# Substitutions in a nanobody directed at a MerR family regulator

The target is a MerR family transcriptional regulator from Pseudomonadota, or possibly one domain of it. The site considered here is mostly helical and mixes polar and hydrophobic side chains.

Target sequence: MRIGELAEACDVSRDTLRFYEQRGLIAARRTANGYRDYPVEMVQLITYIKTAQRLGFSLGEISQHVGGLWQTSDPDQSVTQLLQDKLALIERRIDELQQLRSELLQRLTTTCPLRA

Starting nanobody: QVQLQESGGGLVQAGGSLRLSCAVSGISFDYLQGYWYRQAPGKQRELVAIIANKRSTKYADSAKGRFTISRDNTKNTVYLQMDNLKPEDTAVYYCNANYGLFFYWGQGTQVTVSS

The two are predicted to dock like this:
């Protein structure tokens, strides 16, 4: 598929796709006419990258994590430790978001005279 | 516990049709991105079709015009309707889904298209 089709399918801008390509997260093939052509599998990969960025992962972290998910994994203790460290970070962020949610609910209840 | 359970595979004559189902449990279906892959003997697993949570669909070139991916949010199920089947469509078909940062795979269902 061409870059415009891919951007639409992933709900991202073309500039985002070019940025991912520049960072080595995705790769296009070139046709004889010089057009970029992307395999349809890139839709799943880009959707994953978008989700991971929204959750606060760096592109460097995503690149290492994604490389292990799509290929026969090499049993590497450093990859296991990276995943464990990221899990701990995620659990901490869940706790922070739950605390924020509680504070927002309390503020909305306190500032609404019809409910208070 | 997340489960993806495929069904609907089997033996079919060339030109025939099959409908594959992937029942999803253990996660919220509303935010799920659904995928069908296949793996023919001696070949790498390849993507066949994609359905987003907003029902946007994409297909591999080999599936366009013959296969239709759909979803039923009341049954938490992703479907692959396969029409005009050819012997080269013979493969194990796998349901795959994204939920957050995790990928989930079904066990696979065999589709065999006889000439």
């Amino acid at each position: 598929m061409r870059i415009g089709e891919l951007a639409e399918a992933c709900d991202v801008s073309r500039d985002t796709l070019r940025f991912y390509e520049q960072r080595g997260l995705i790769a296009a093939r070139r046709t004889a006419n010089g057009y970029r052509d992307y395999p349809v599998e890139m839709v799943q990969l880009i959707t994953y990258i978008k989700t991971a960025q929204r959750l606060g992962f760096s592109l460097g972290e995503i690149s290492q994590h994604v490389g292990g998910l799509w290929q026969t994994s090499d049993p590497d203790q450093s990859v296991t430790q990276l995943l464990q460290d990221k899990l701990a970070l995620i659990e901490r962020r869940i706790d922070e978001l739950q605390q924020l949610r509680s504070e927002l609910l309390q503020r909305l209840t306190t500032t609404c005279p019809l409910r208070a | 516990q997340v489960q993806l359970q495929e069904s609907g595979g089997g033996l079919v004559q060339a030109g025939g049709s099959l409908r594959l189902s992937c029942a999803v449990s253990g996660i919220s279906f509303d935010y799920l991105q659904g995928y069908w892959y296949r793996q023919a003997p001696g070949k790498q697993r390849e993507l066949v079709a994609i359905i987003a949570n907003k029902r946007s669909t994409k297909y591999a070139d080999s599936a366009k015009g013959r296969f239709t991916i759909s979803r039923d949010n009341t049954k938490n199920t992703v479907y692959l309707q396969m029409d005009n089947l050819k012997p080269e469509d013979t493969a194990v078909y796998y349901c795959n889904a994204n939920y957050g940062l995790f990928f989930y795979w079904g066990q696979g269902t065999q589709v065999t298209v006889s000439s």

All structures and binding outcomes below come from prediction, and none has been measured. Residues are numbered sequentially along each chain, without an antibody numbering scheme, and belong to the nanobody unless assigned to the target. Each variant is built on and compared with the template, the best design so far.

## Y35L, N96S and F103Y

All three original residues meet target Q44: Y35 and F103 by packing, N96 by a hydrogen bond. F103 also touches target Y48, L69 and W70. This variant is worth a look, because it is predicted to impair binding severely. No reliable binding arrangement emerges. Disturbing several partners of one target residue may be too costly.

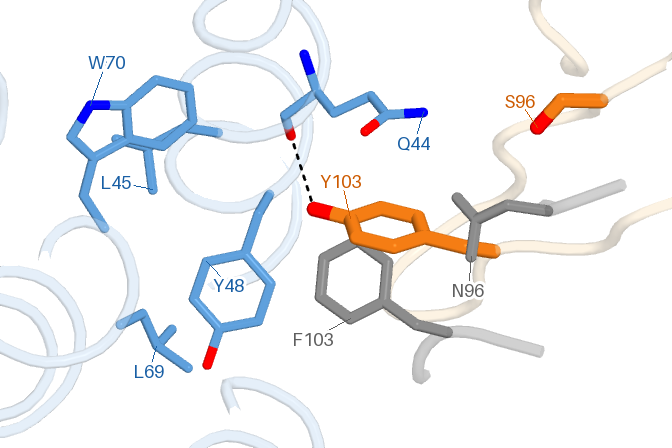
F103Y and N96S near target Q44, Y48, L69 and W70, with old side chains in gray, new ones in orange and target residues in blue. In every panel, a dashed line is a polar contact in that particular model; the description keeps to bonds found in a majority of the models.

## Y35R, L101I and F103L

Y35 and F103 share target Q44, while L101 in CDR3 lies among target Y48, T51, A52, L55 and F57. If these substitutions were made, binding would probably be badly compromised. The nanobody cannot be placed with confidence, so contacts cannot show which change is responsible.

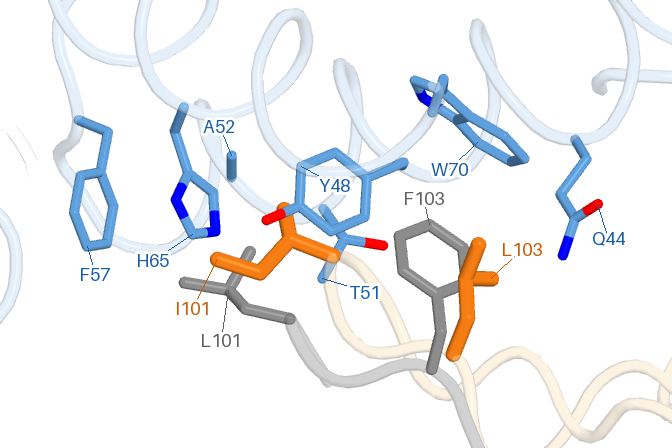
L101I and F103L laid onto the template's pose, near target Y48, F57 and W70.

## Y35L and K58W

Y35 rests against target Q44, and K58 in CDR2 against target M1 and A9. As for this pair, the nanobody ends up with about the same predicted binding, and the template stays.

The pose shifts: L35 has no stable contact, and W58 meets target M1, E5 and V40. New hydrogen bonds to target A9 and D11 may offset losses that include the bond from N96 to target Q44.

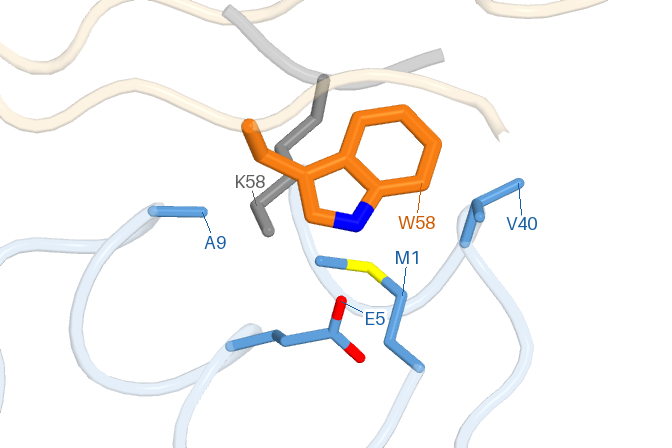
K58W beside target M1, E5, A9 and V40.

## G100D and L101V

G100 only grazes target T51, whereas L101 occupies the largely hydrophobic patch around it. The pair merits attention for a large predicted loss of binding. No dependable pose is found. Valine may be too short for the patch, and aspartate may bring an unwelcome charge.

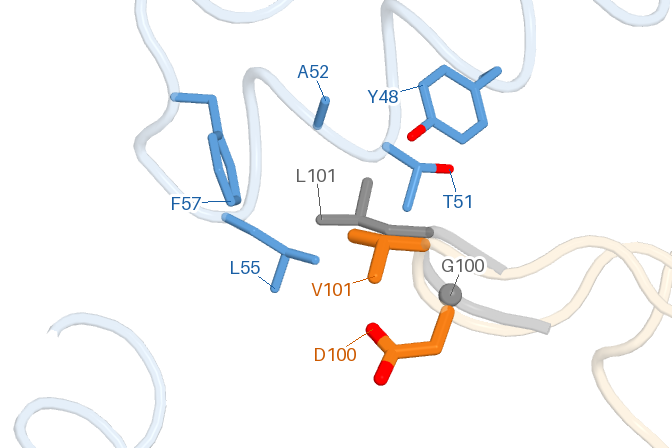
L101V and G100D laid onto the template's pose, near target Y48, T51 and L55.

## D30S and K58V

D30 in CDR1 has no lasting contact, while K58 touches target M1 and A9. If both were replaced, binding would probably be improved. S30 makes no stable contact either, and V58 packs against target M1. A compact nonpolar side chain may suit that methionine, although neither substitution is tested alone. Both enter the template.

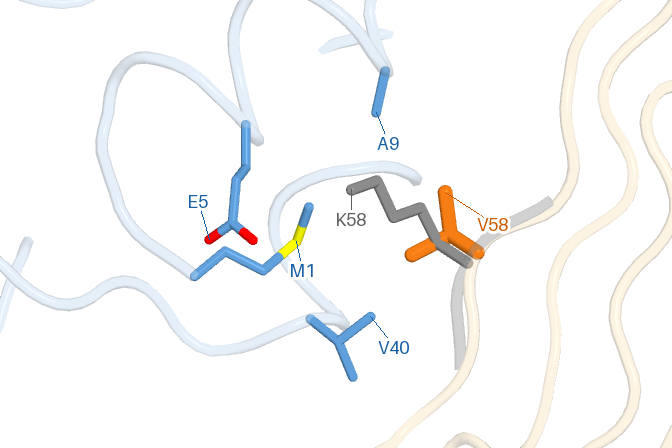
K58V beside target M1, E5, A9 and V40.

## V58G and L101P

V58 touches target M1, and in this template L101 supplements its packing with a backbone hydrogen bond to target Y48. With these substitutions, the nanobody ends up binding far worse in the prediction, without a convincing pose. Glycine removes a side chain, while proline constrains the backbone and lacks an amide hydrogen, so either could contribute.

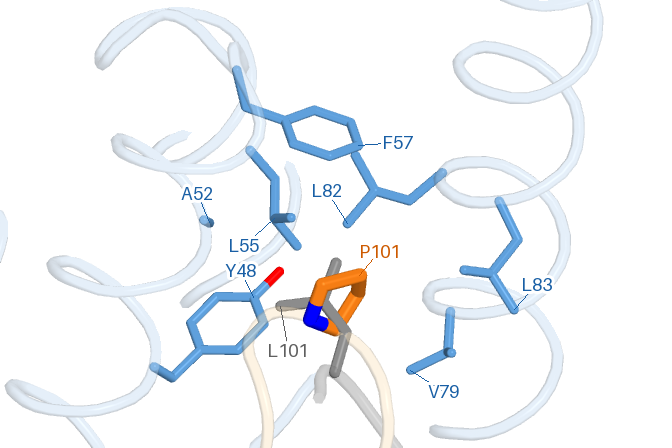
L101P among target Y48, A52, L55 and F57.

## N96D, G100R and F103L

Within CDR3, N96 hydrogen bonds to target Q44, G100 brushes target T51, and F103 lies against target Y48. The combination is instructive, because it weakens predicted binding.

D96 keeps the hydrogen bond, R100 makes only glancing contacts, and L103 meets target Y48, L69 and W70. These contacts do not explain the decline.

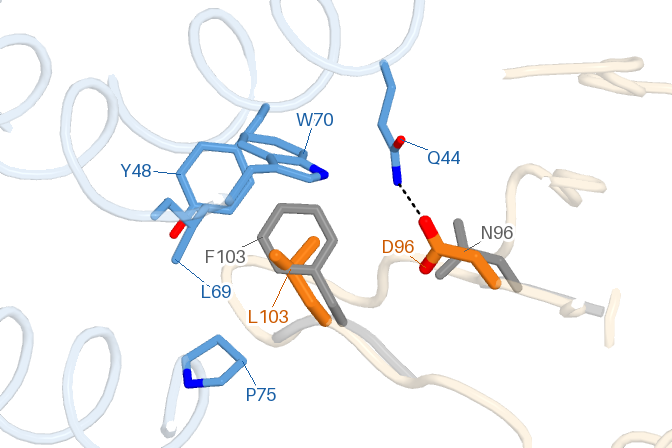
F103L and N96D near target Q44, Y48, L69 and W70.

## Y35R and R55K

Y35 packs against target Q44, while R55 in CDR2 has no steady partner. If this pair were introduced, binding would probably suffer greatly. No trustworthy pose results. Y35R is the likelier cause, since it puts a charge where an aromatic ring meets the target.

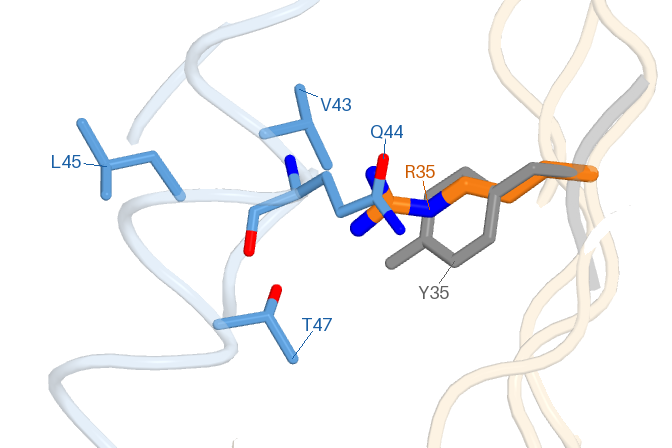
Y35R laid onto the template's pose, near target V43, Q44 and T47.

## Y35R and L101I

Y35 contacts target Q44, and L101 the patch around target Y48. As for these substitutions, predicted binding ends up far weaker, with no settled pose. Every variant containing Y35R fares this way, so the cost of isoleucine's different branching cannot be separated out.

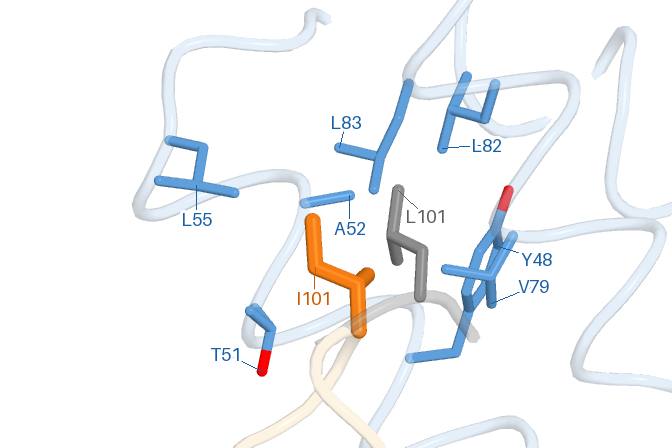
L101I among target Y48, T51, A52 and L55.

## L101G and F102L

L101 covers the patch around target Y48, and F102 reaches target V79 and L83. This variant deserves a look, because it sharply impairs modelled binding. The nanobody has no assured placement, plausibly because CDR3 loses hydrophobic bulk at adjacent positions and becomes more flexible.

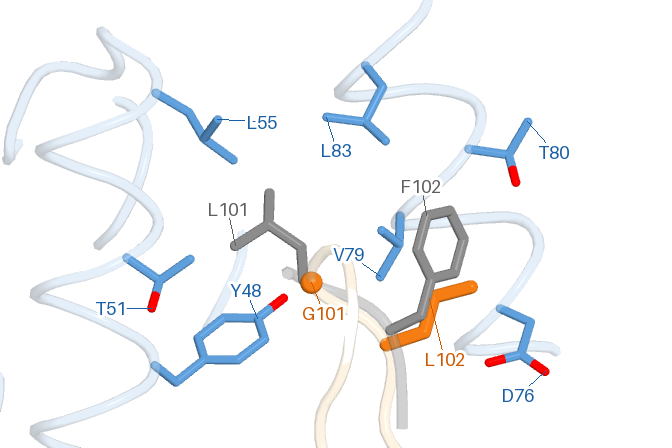
L101G and F102L laid onto the template's pose, near target Y48, L55, V79 and L83.

## Y35W, V58A and G100R

Y35 meets target Q44, V58 meets target M1, and G100 skims target T51. If all three were changed, binding would probably be compromised.

W35 still packs against target Q44, but A58 and R100 touch the target only lightly. N96 loses its hydrogen bond, and L101 loses target F57. These small losses may add up.

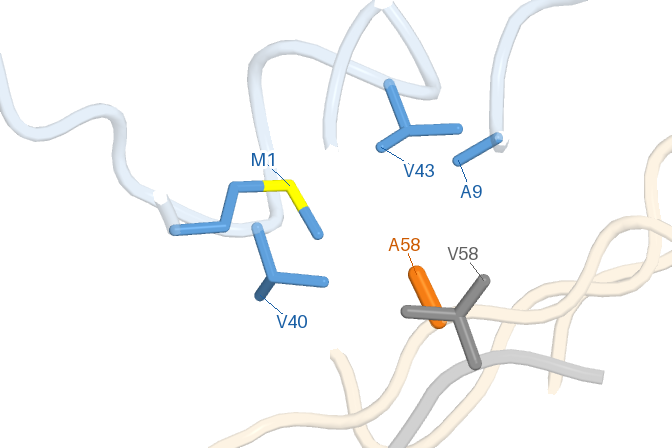
V58A near target M1, V40 and V43.

## R55G, N98D and F103S

R55 has no stable contact, N98 hydrogen bonds to target Q44, and F103 rests on target Y48. With this set, the nanobody ends up with much poorer predicted binding and no reliable pose. Losing the ring of F103 is a plausible cause, though it is not isolated.

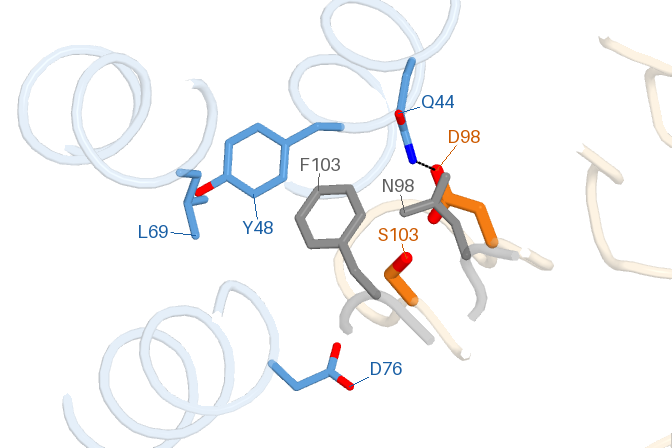
F103S and N98D near target Q44, Y48 and L69.

## Y35L and I50T

Y35 and I50 lie against the neighboring target residues Q44 and V43, respectively. The pair is worth examining, because it reduces predicted binding.

L35 and T50 keep those partners, while V58 gains target V43 and F102 gains target D76. The contacts offer no clear explanation, although smaller side chains may fit less snugly.

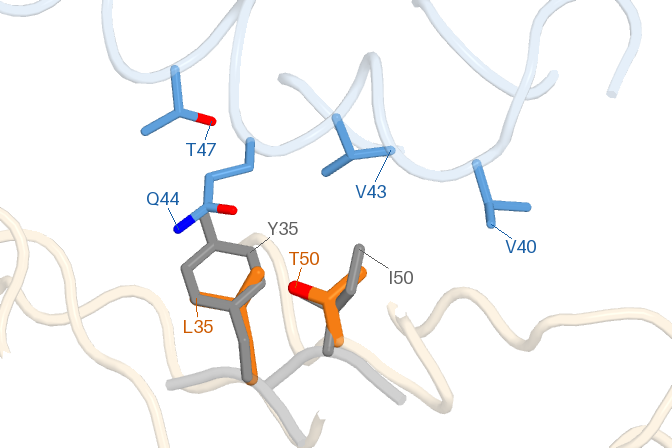
Y35L and I50T beside target V40, V43, Q44 and T47.

## S56K and N98D

S56 in CDR2 has no steady contact, and N98 hydrogen bonds to target Q44. If these substitutions were made, binding would probably be strengthened.

K56 hydrogen bonds to the backbone of target E8, D98 only brushes target Q44, and F102 gains target D76. Lysine's longer reach may outweigh the lost bond, though the two effects are not separated. Both substitutions are carried forward.

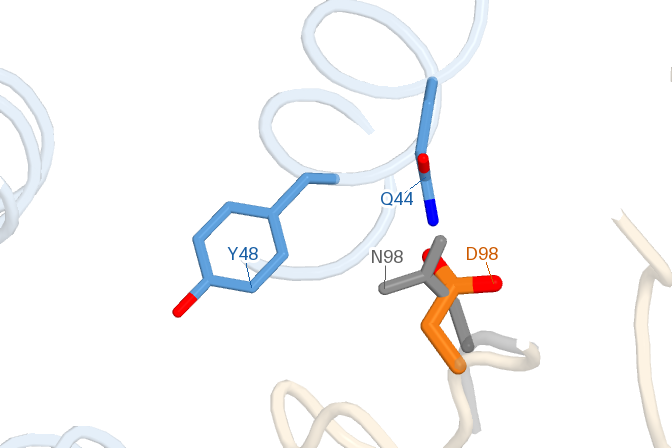
N98D beside target Q44 and Y48.

## Q33D, A52L and G100L

Q33 grazes target T47, while the nanobody's A52 and G100 have no stable contact in this template. As for this trio, the nanobody ends up with better predicted binding.

D33 and L52 make only light contacts, but L100 packs against target L55. V58 gains target V40, and F103 loses target Q44. Wider hydrophobic coverage may explain the gain, though no single change can be credited. All three join the template.

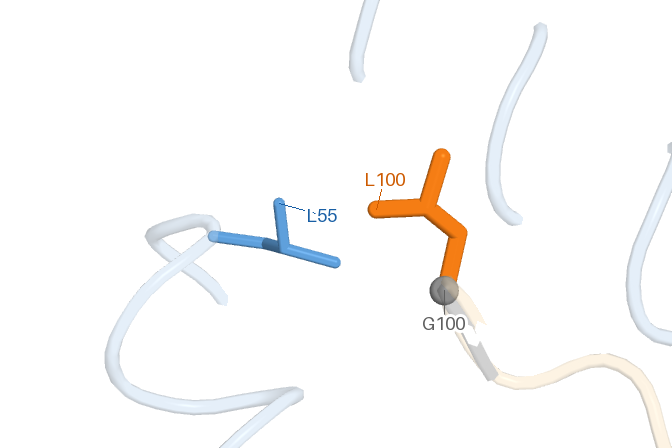
G100L beside target L55.

## G34S, T57L and F102R

G34 and T57 lack steady contacts, whereas F102 lies against target D76, V79 and L83. The variant is of interest, because it hardly moves predicted binding. The template is retained.

S34 and L57 remain unengaged. R102 keeps target V79 and hydrogen bonds to target T80 and the backbone of target D76, so polar bonds may compensate for lost aromatic packing.

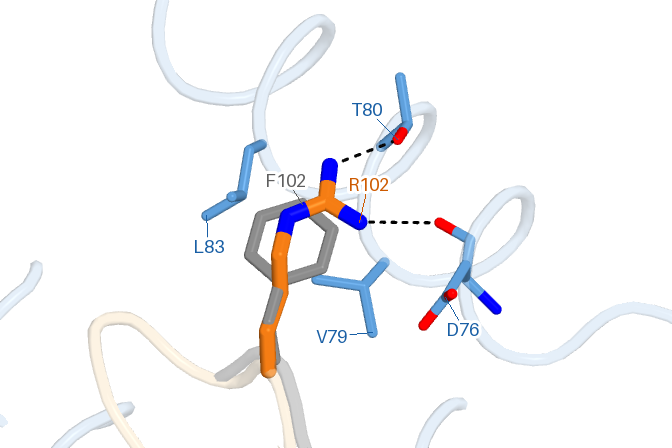
F102R near target D76, V79, T80 and L83.

## K56R and L101F

K56 bonds to the backbone of target E8 and touches target A9, while L101 sits in its hydrophobic patch. If both were exchanged, binding would probably be weakened.

R56 trades the backbone bond for a salt bridge with target E8. F101 reaches target L83 but loses target T51 and the hydrogen bond to target Y48. The lost bonds may matter more than the new contacts.

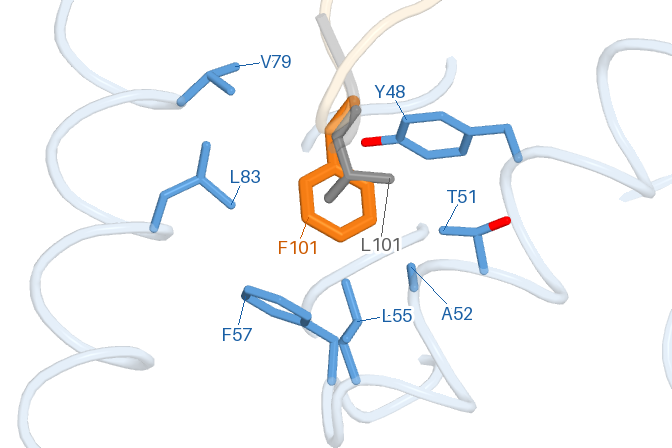
L101F among target Y48, T51, L55, F57 and L83.

## Y35G, L100F and F103Y

Y35 touches target Q44, L100 target L55, and F103 target Y48 and L69. With these substitutions, predicted binding ends up far worse. No credible pose remains. Removing the ring at position 35 may leave a gap, although the two enlarged side chains could also interfere.

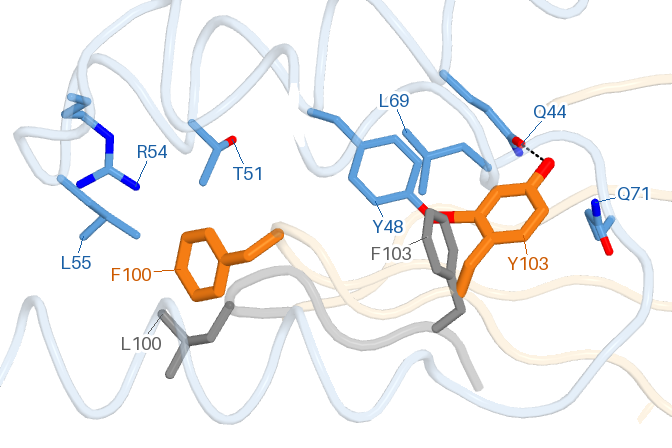
F103Y and L100F near target Y48, L55 and L69.

## The design with D30S, Q33D, A52L, S56K, K58V, N98D and G100L

The best design overall carries these seven substitutions. It is predicted to bind far better than the starting nanobody, with moderate confidence in the modelled interface.

Final nanobody: QVQLQESGGGLVQAGGSLRLSCAVSGISFSYLDGYWYRQAPGKQRELVAIILNKRKTVYADSAKGRFTISRDNTKNTVYLQMDNLKPEDTAVYYCNADYLLFFYWGQGTQVTVSS

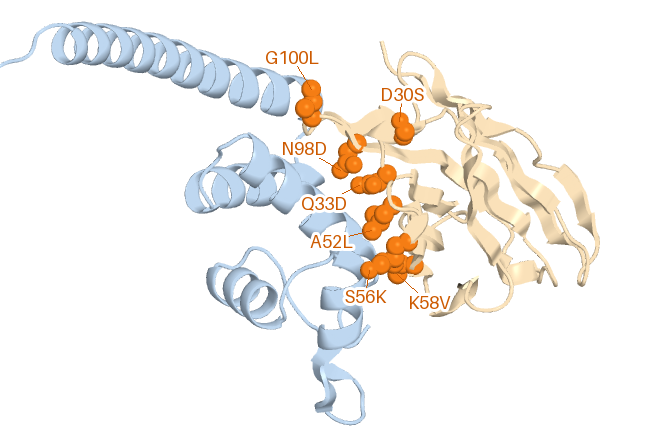
The final complex, with the target in pale blue, the nanobody in pale orange and side chains that differ from the start as orange spheres.

## What the target wants from a binder

The predictions favor a hydrophobic stretch in CDR3. L101 fills the patch formed by target Y48, T51, A52, L55 and F57, with L100 on target L55 and F103 on target Y48 and L69. Position 102, facing target D76 and V79, appears to accept either phenylalanine or a hydrogen-bonding arginine.

Around target Q44, they favor packing by Y35 and hydrogen bonds from Y37 and N96, while L47 and I50 cover target V40, E41 and V43. In CDR2, the preferred design has a compact nonpolar V58 against target M1 and V40, and K56 reaching the backbone of target E8.

The predictions argue against arginine at 35 or 100, and against replacing L101 or F103. Every variant with one of these changes has weaker computed binding, although each also carries other substitutions.